User: The only histidine in UPF0235 protein ATO4_22940, from Aurantimonadaceae, sits in a helix at the site a nanobody is designed to cover.

The target is: MSGQPFFRADDDGVLVFVRVTPRASRDAVEGVTVDAAGEARLGVRLRAVPEDGKANKALVALLAKSWKIPKSAIAVVSGLTMRQKTLRLAVSHDSLVPILAAIEADREGKRQ

The starting nanobody is: EVQLVESGGGLVQTGDSLRLSCAASGSTSRIFEMAWFRQAPGKQRELVARVYSKDYIYYADFAKVRFTISRDTAKQTVYLQMSSLRPEDTAVYYCAVQDRDGYYWGQGTQVTVSS

Modelled complex:
Amino acid sequence: MSGQPFFRADDDGVLVFVRVTPRASRDAVEGVTVDAAGEARLGVRLRAVPEDGKANKALVALLAKSWKIPKSAIAVVSGLTMRQKTLRLAVSHDSLVPILAAIEADREGKRQ
Amino acid sequence: EVQLVESGGGLVQTGDSLRLSCAASGSTSRIFEMAWFRQAPGKQRELVARVYSKDYIYYADFAKVRFTISRDTAKQTVYLQMSSLRPEDTAVYYCAVQDRDGYYWGQGTQVTVSS
Repeated sequence: MSGQPFFRADDDGVLVFVRVTPRASRDAVEGVTVDAAGEARLGVRLRAVPEDGKANKALVALLAKSWKIPKSAIAVVSGLTMRQKTLRLAVSHDSLVPILAAIEADREGKRQ
Repeated sequence: EVQLVESGGGLVQTGDSLRLSCAASGSTSRIFEMAWFRQAPGKQRELVARVYSKDYIYYADFAKVRFTISRDTAKQTVYLQMSSLRPEDTAVYYCAVQDRDGYYWGQGTQVTVSS
């Protein structure tokens, strides 16, 4: 069902759904995009090539820095070789909501 | 499995207020998010508001001034207070919740605002 956020909490942490653009000119967390199936994903650009886990390492490093959480708290749990990836963040939902909810809200509020 | 029951819809006049309710039952875990969406005939479903906690509430631009979302965690119920209703607010309003197992949708409640 369309309208779900790009993240989902559970008792153990937060799942975050991303779409990676590798071989980009810069590393950046962009915004939320919705695919043809209606699934919301956080767009992320990475300079890293999509080989030998380099994109996965760069993704983890970028998000750890951007969200001020340890790299060890972030795991790619699905889509290891795909642009569409699922991350598990071993950080409480309550501590992440300020960051993730704000990103979700920005796709709705659009700067004019 | 989570079951959602929306209520409080109906036919009202321009300028009226309505309060929608949605009670969630059957969750075996904490409910992490509650939200209201709406869908007018022939249009895509759109977010109205989300509540994660009392300090983290987000509204669509059209809802920021006229609508208030609130949550009663003890009753597992989410409310939408709608004020200064306009004909363009006419839609089926759906509640949604997220628990550890998934994202669930109610059947919807019709709101019709006449001029």

What surrounds that histidine?

Model: His93 shares its helix with Asp94, Val97, Ala101 and Glu104. Alongside lie a strand, Phe7 to Asp10, and the target's N-terminal tail. Numbering is sequential along each chain, with no antibody scheme. All structures and outcomes here are computed predictions, not laboratory measurements.

User: The binder's Asp99, in CDR3, only grazes target Ala9. Does changing Asp99 to Asn damage the interface?

Model: No, predicted binding improves greatly, and this design becomes the current lead. Asn99 still only brushes Ala9, while binder Tyr56 gains contact with target Ala101. The contacts hardly explain the gain, though shedding a negative charge near the target's Asp10 and Asp11 may help.

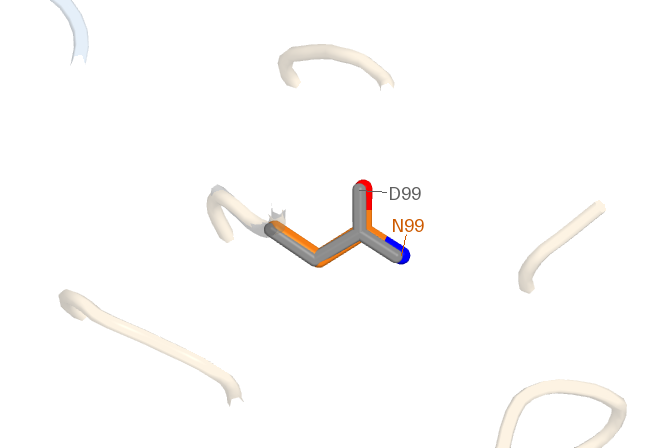
Asp99 to Asn, with the old side chain gray and the new one orange; target residues, blue in these close-ups, are too distant to appear here. In every panel, a dashed line is a polar contact in that particular model; a bond that most other predictions lack is treated as absent in the text.

User: Binder Tyr56, in CDR2, rests on target Val97, Pro98 and Ala101. Is Tyr56 to Glu an upgrade over the current lead?

Model: No, it's a large predicted downgrade, and no reliable pose emerges. That stretch of helix is nonpolar, so it probably suits an aromatic ring much better than a carboxylate.

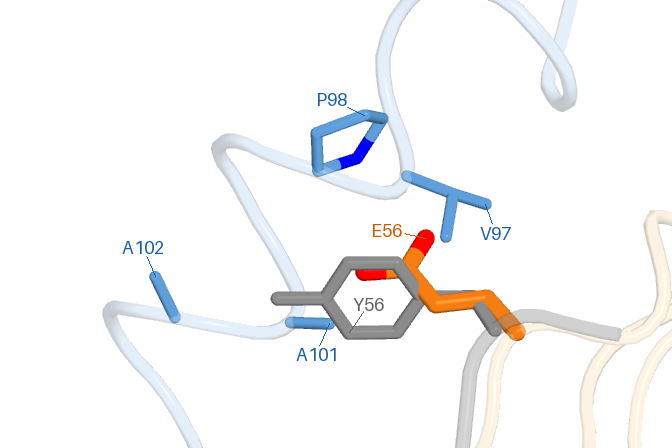
Tyr56 to Glu, overlaid on the earlier pose, near target Val97, Pro98 and Ala101.

User: Binder Phe32, in CDR1, lies against target Ala9, Asp10, Asp11 and His93. True or false: Phe32 to Asp would cost some binding.

Model: True, much of the predicted binding is lost, and the binder's placement becomes uncertain. The substitution removes a broad packing surface and likely brings a negative charge close to two target aspartates.

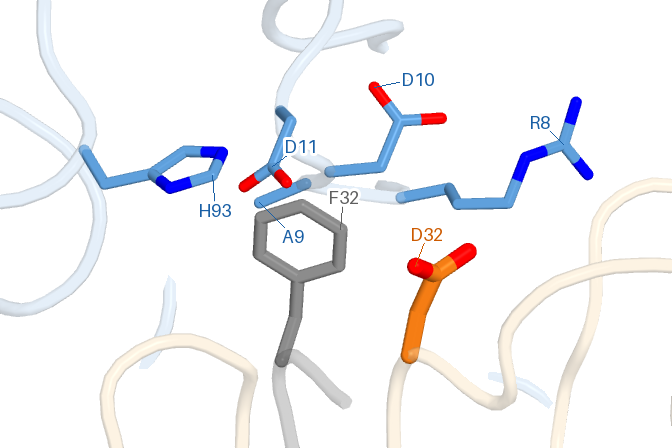
Phe32 to Asp beside target Ala9, Asp10, Asp11 and His93.

User: In CDR3, Arg100 touches target Asp10 and forms a salt bridge with Asp11, while Asp101 has no steady partner. Does pairing Arg100 to Lys with Asp101 to Tyr harm the interface?

Model: No, binding likely holds at about the same level, and neither substitution is kept. Lys100 makes both of the arginine's contacts, and Tyr101 finds no lasting partner. Either positive side chain seems able to serve here.

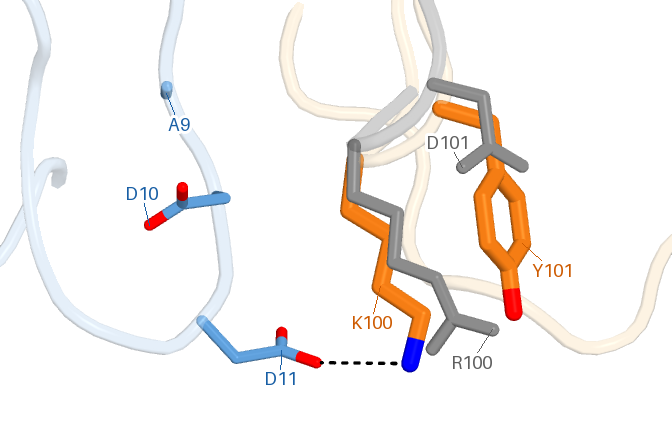
Arg100 to Lys and Asp101 to Tyr, with target Ala9, Asp10 and Asp11.

User: Binder Tyr58, in CDR2, sits against target Ala105, and Arg100 still meets Asp10 and Asp11. Is Tyr58 to Asn together with Arg100 to Lys an upgrade?

Model: Yes, it's a predicted upgrade, and both substitutions enter the current lead. Asn58 keeps the Ala105 contact and hydrogen-bonds to the backbone of target Ala101. Lys100 touches Asp10 but lacks the salt bridge, binder Tyr56 loses Ala101, and binder Tyr103 loses target Pro5. The new hydrogen bond may outweigh those losses, but neither substitution is tested alone.

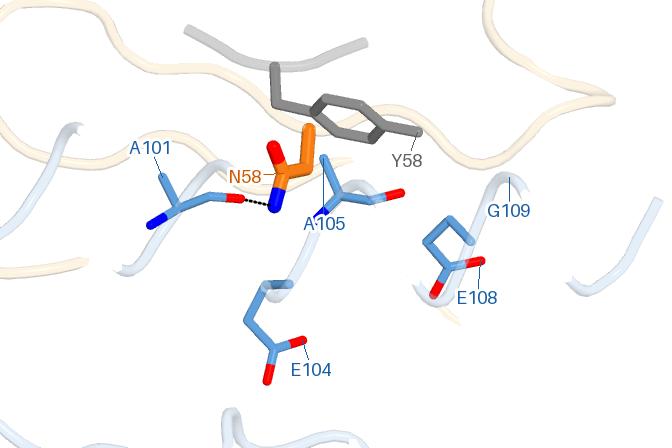
Tyr58 to Asn near target Ala101, Glu104 and Ala105.

User: In CDR2, Arg50 hydrogen-bonds to the backbone of target Gly3, touches Pro5 and lies near the like-charged Arg107. Its neighbor Ser53 hydrogen-bonds to target His93 and Asp94. True or false: Arg50 to Asp plus Ser53 to Leu would weaken binding.

Model: True, predicted binding falls sharply, with no dependable pose. Aspartate would put a negative charge near target Glu104, and leucine's side chain cannot make serine's hydrogen bonds. Either could be responsible.

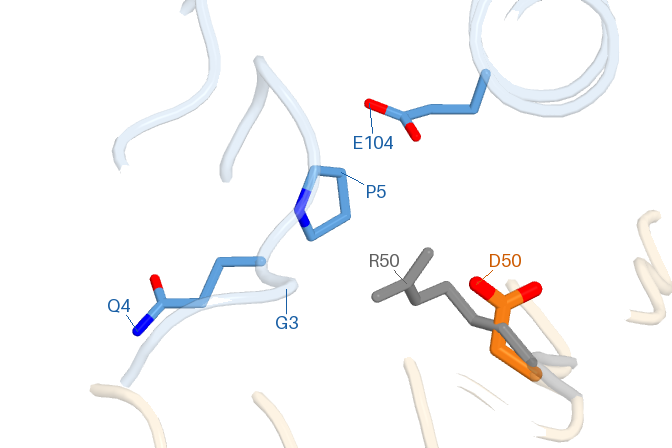
Arg50 to Asp, overlaid on the earlier pose, with target Gly3, Pro5 and Glu104.

User: Binder Tyr103, in CDR3, leans on Gln4 in the target's tail. Does Tyr103 to Gln damage the interface?

Model: Yes, binding likely suffers badly, and the complex has no well-defined arrangement. Glutamine may offer the tail too little nonpolar surface, although one contact scarcely explains so large a drop.

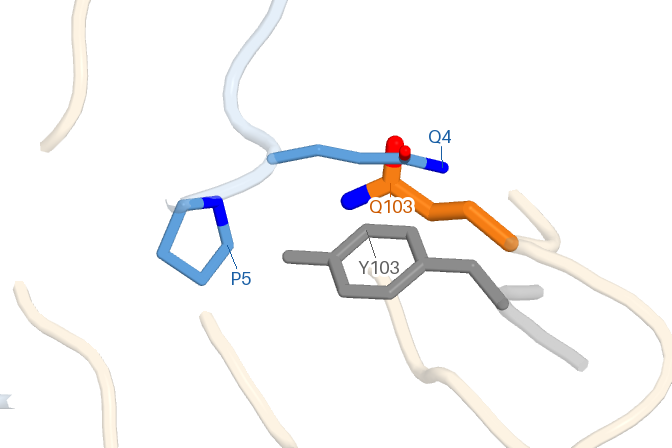
Tyr103 to Gln beside target Gln4 and Pro5.

User: Also in CDR3, Gln98 touches target Arg8 and hydrogen-bonds to the backbone of Ala9. Is Gln98 to Thr an upgrade when combined with Tyr103 to Arg at the Gln4 contact?

Model: No, it's a steep predicted downgrade, without a trustworthy pose. Threonine may be too short to reach the strand, and arginine replaces a ring with a charge. Their effects can't be separated.

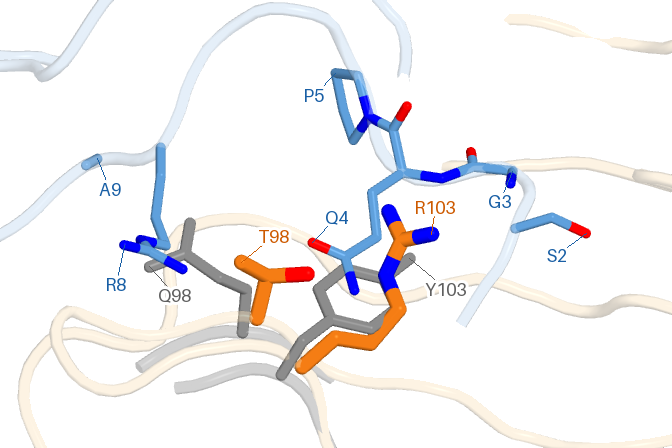
Gln98 to Thr and Tyr103 to Arg, overlaid on the earlier pose, with target Gln4, Pro5, Arg8 and Ala9.

User: Back to binder Ser53 and its hydrogen bonds to target His93 and Asp94. True or false: Ser53 to Thr would cost binding.

Model: False; predicted binding is retained at about the same level, so serine stays. Thr53 makes both hydrogen bonds and also presses against His93. The shared hydroxyl probably does the work, with the extra methyl adding little.

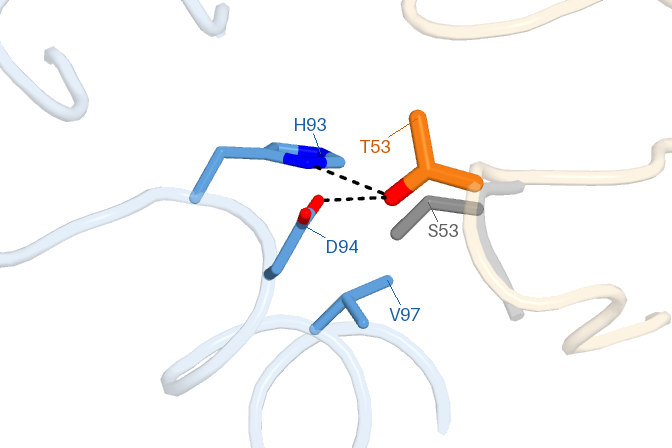
Ser53 to Thr near target His93, Asp94 and Val97.

User: Would Tyr103 to Leu, at the binder's contact with target Gln4, hurt the interface?

Model: Yes, binding is expected to suffer heavily, and no convincing pose is found. Being nonpolar apparently isn't enough here. The branched leucine may lack the reach or shape to lie along the tail.

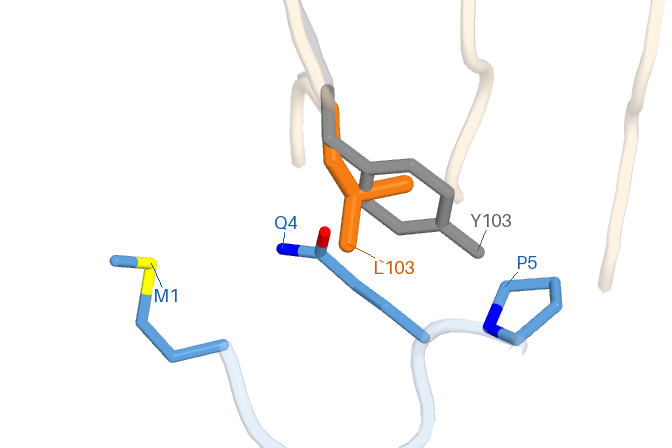
Tyr103 to Leu, overlaid on the earlier pose, with target Met1, Gln4 and Pro5.

User: In the current lead, Phe32 touches target Ala9, Asp10 and His93. Is Phe32 to His an upgrade?

Model: No, it's a major downgrade in predicted binding. His32 keeps Ala9 and His93 but loses Asp10, and binder Gln98 loses its hydrogen bond to Ala9. A smaller, more polar ring seems to fill this space poorly.

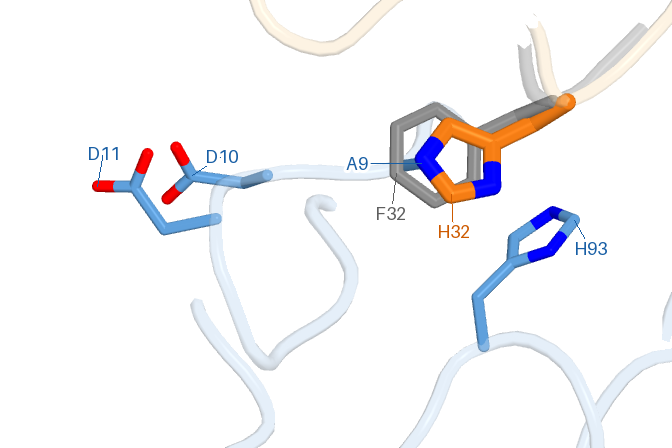
Phe32 to His among target Ala9, Asp10, Asp11 and His93.

User: Binder Glu33, in CDR1, rests against target Pro5. True or false: Glu33 to Ile would give up some binding.

Model: False; it gains predicted binding and becomes the current lead. Ile33 packs against target Phe7 instead, plausibly a better match than an acid for these nonpolar surroundings. Binder Arg50, perhaps freed from a competing glutamate, forms a salt bridge with target Glu104 and leaves Pro5. Binder Gln98 shifts its hydrogen bond from the backbone of Ala9 to that of Phe7, Lys100 gains a backbone hydrogen bond to target Arg8, and Trp105 loses target Met1.

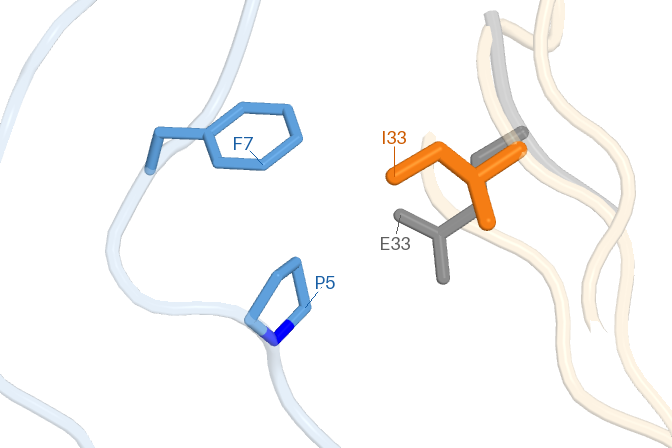
Glu33 to Ile beside target Pro5 and Phe7.

User: Binder Phe32 still sits on target Ala9, Asp10 and His93. Does Phe32 to Leu damage the interface?

Model: Yes, binding likely suffers a great deal. Leu32 touches the same three residues, while binder Tyr56 loses target Val97, and binder Arg45 and Trp105 pick up target Met1. Leucine may not match the flat ring's fit, though these contacts explain little of the drop.

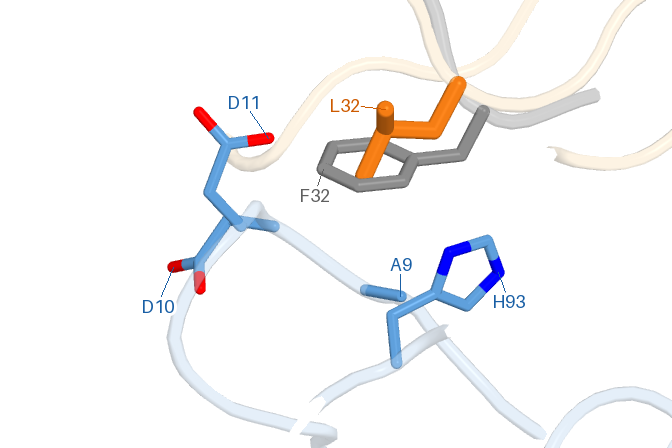
Phe32 to Leu with target Ala9, Asp10, Asp11 and His93.

User: Binder Tyr52, in CDR2, covers target Phe7, Val97 and Ala101. Is Tyr52 to Phe an upgrade alongside Phe32 to Ile, at the contact with Ala9, Asp10 and His93?

Model: No, the pair is a large predicted downgrade. Both new residues keep the old partners, but binder Asn58 and Tyr103 lose their hydrogen bonds to the target backbone, and Trp105 loses target Gly3. The other Phe32 substitutions make Ile32 the likelier cause, but Tyr52's missing hydroxyl could matter too.

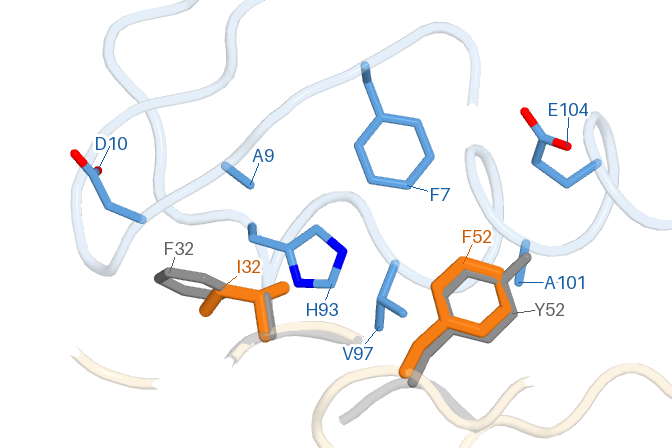
Phe32 to Ile and Tyr52 to Phe, with target Phe7, Ala9, His93, Val97 and Ala101.

User: Binder Tyr103 now lies along target Gly3, Gln4 and Pro5 and hydrogen-bonds to the Gly3 backbone. True or false: Tyr103 to Met would cost binding.

Model: False; modelled binding is about unchanged, and tyrosine stays. Met103 keeps Gly3 and Gln4, without Pro5 or the hydrogen bond. Its long, flexible side chain may follow the tail better than leucine does, but leucine is tested on an earlier lead, so the comparison is imperfect.

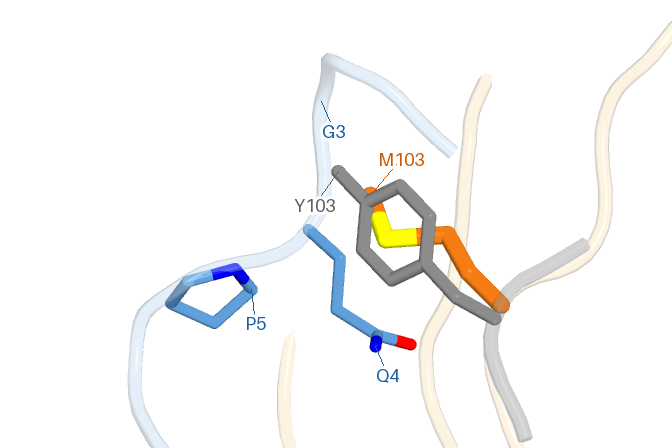
Tyr103 to Met along target Gly3, Gln4 and Pro5.

User: With Tyr52 on target Phe7, Val97 and Ala101, and Tyr103 along the tail, does Tyr52 to His plus Tyr103 to Ser damage the interface?

Model: Yes, binding likely suffers, so the current lead stands. His52 keeps all three partners, but Ser103 touches only Gln4. Binder Trp105 loses target Gly3, while Tyr56 regains Ala101. Thinner coverage of the tail or a more polar ring at position 52 could each contribute.

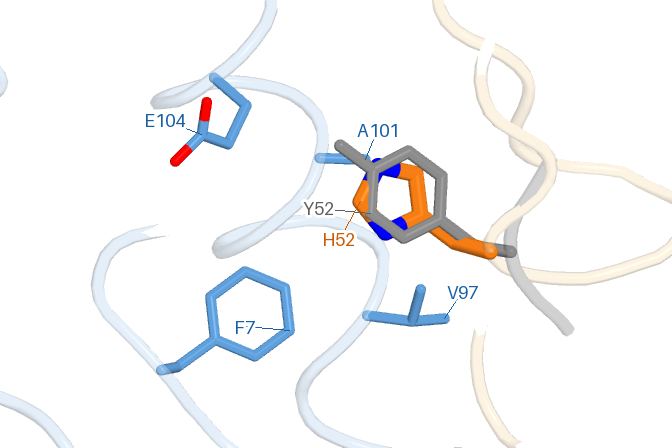
Tyr52 to His near target Phe7, Val97, Ala101 and Glu104.

User: Which design comes out best overall?

Model: The one carrying Glu33 to Ile, Tyr58 to Asn, Asp99 to Asn and Arg100 to Lys. It is predicted to bind far better than the start, with a confidently modelled interface.

Its sequence is: EVQLVESGGGLVQTGDSLRLSCAASGSTSRIFIMAWFRQAPGKQRELVARVYSKDYINYADFAKVRFTISRDTAKQTVYLQMSSLRPEDTAVYYCAVQNKDGYYWGQGTQVTVSS

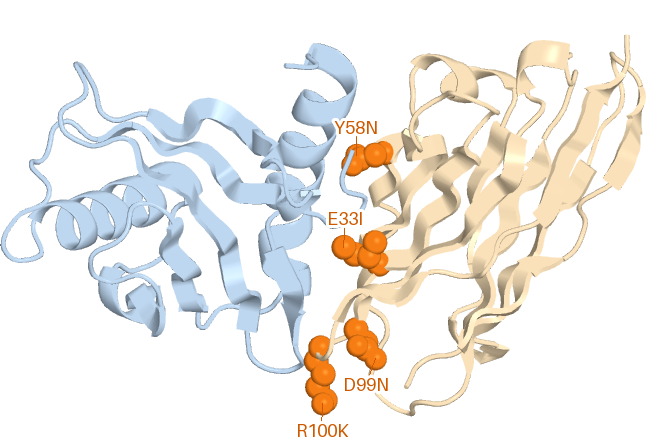
The final complex, with the target pale blue, the binder pale orange and side chains that differ from the start as orange spheres.

User: What does this target want from a binder?

Model: The predictions favor a core of aromatic and nonpolar side chains: Phe32 between the target's strand and His93, Ile33 on Phe7, and Tyr52 and Tyr56 over the helix around Val97. Position 103 does best with tyrosine or methionine along the tail.

Around that core, the favored design places a small hydroxyl side chain at 53 by target Asp94, Arg50 by Glu104, and Asn58 and Gln98 within hydrogen-bonding reach of the target backbone. Position 99 prefers asparagine to aspartate, and 100 accepts lysine or arginine.

The predictions argue against acids at binder positions 32, 33, 56 and 99, and against glutamine or leucine at 103. They also warn against giving up Phe32, even for a residue that touches the same partners.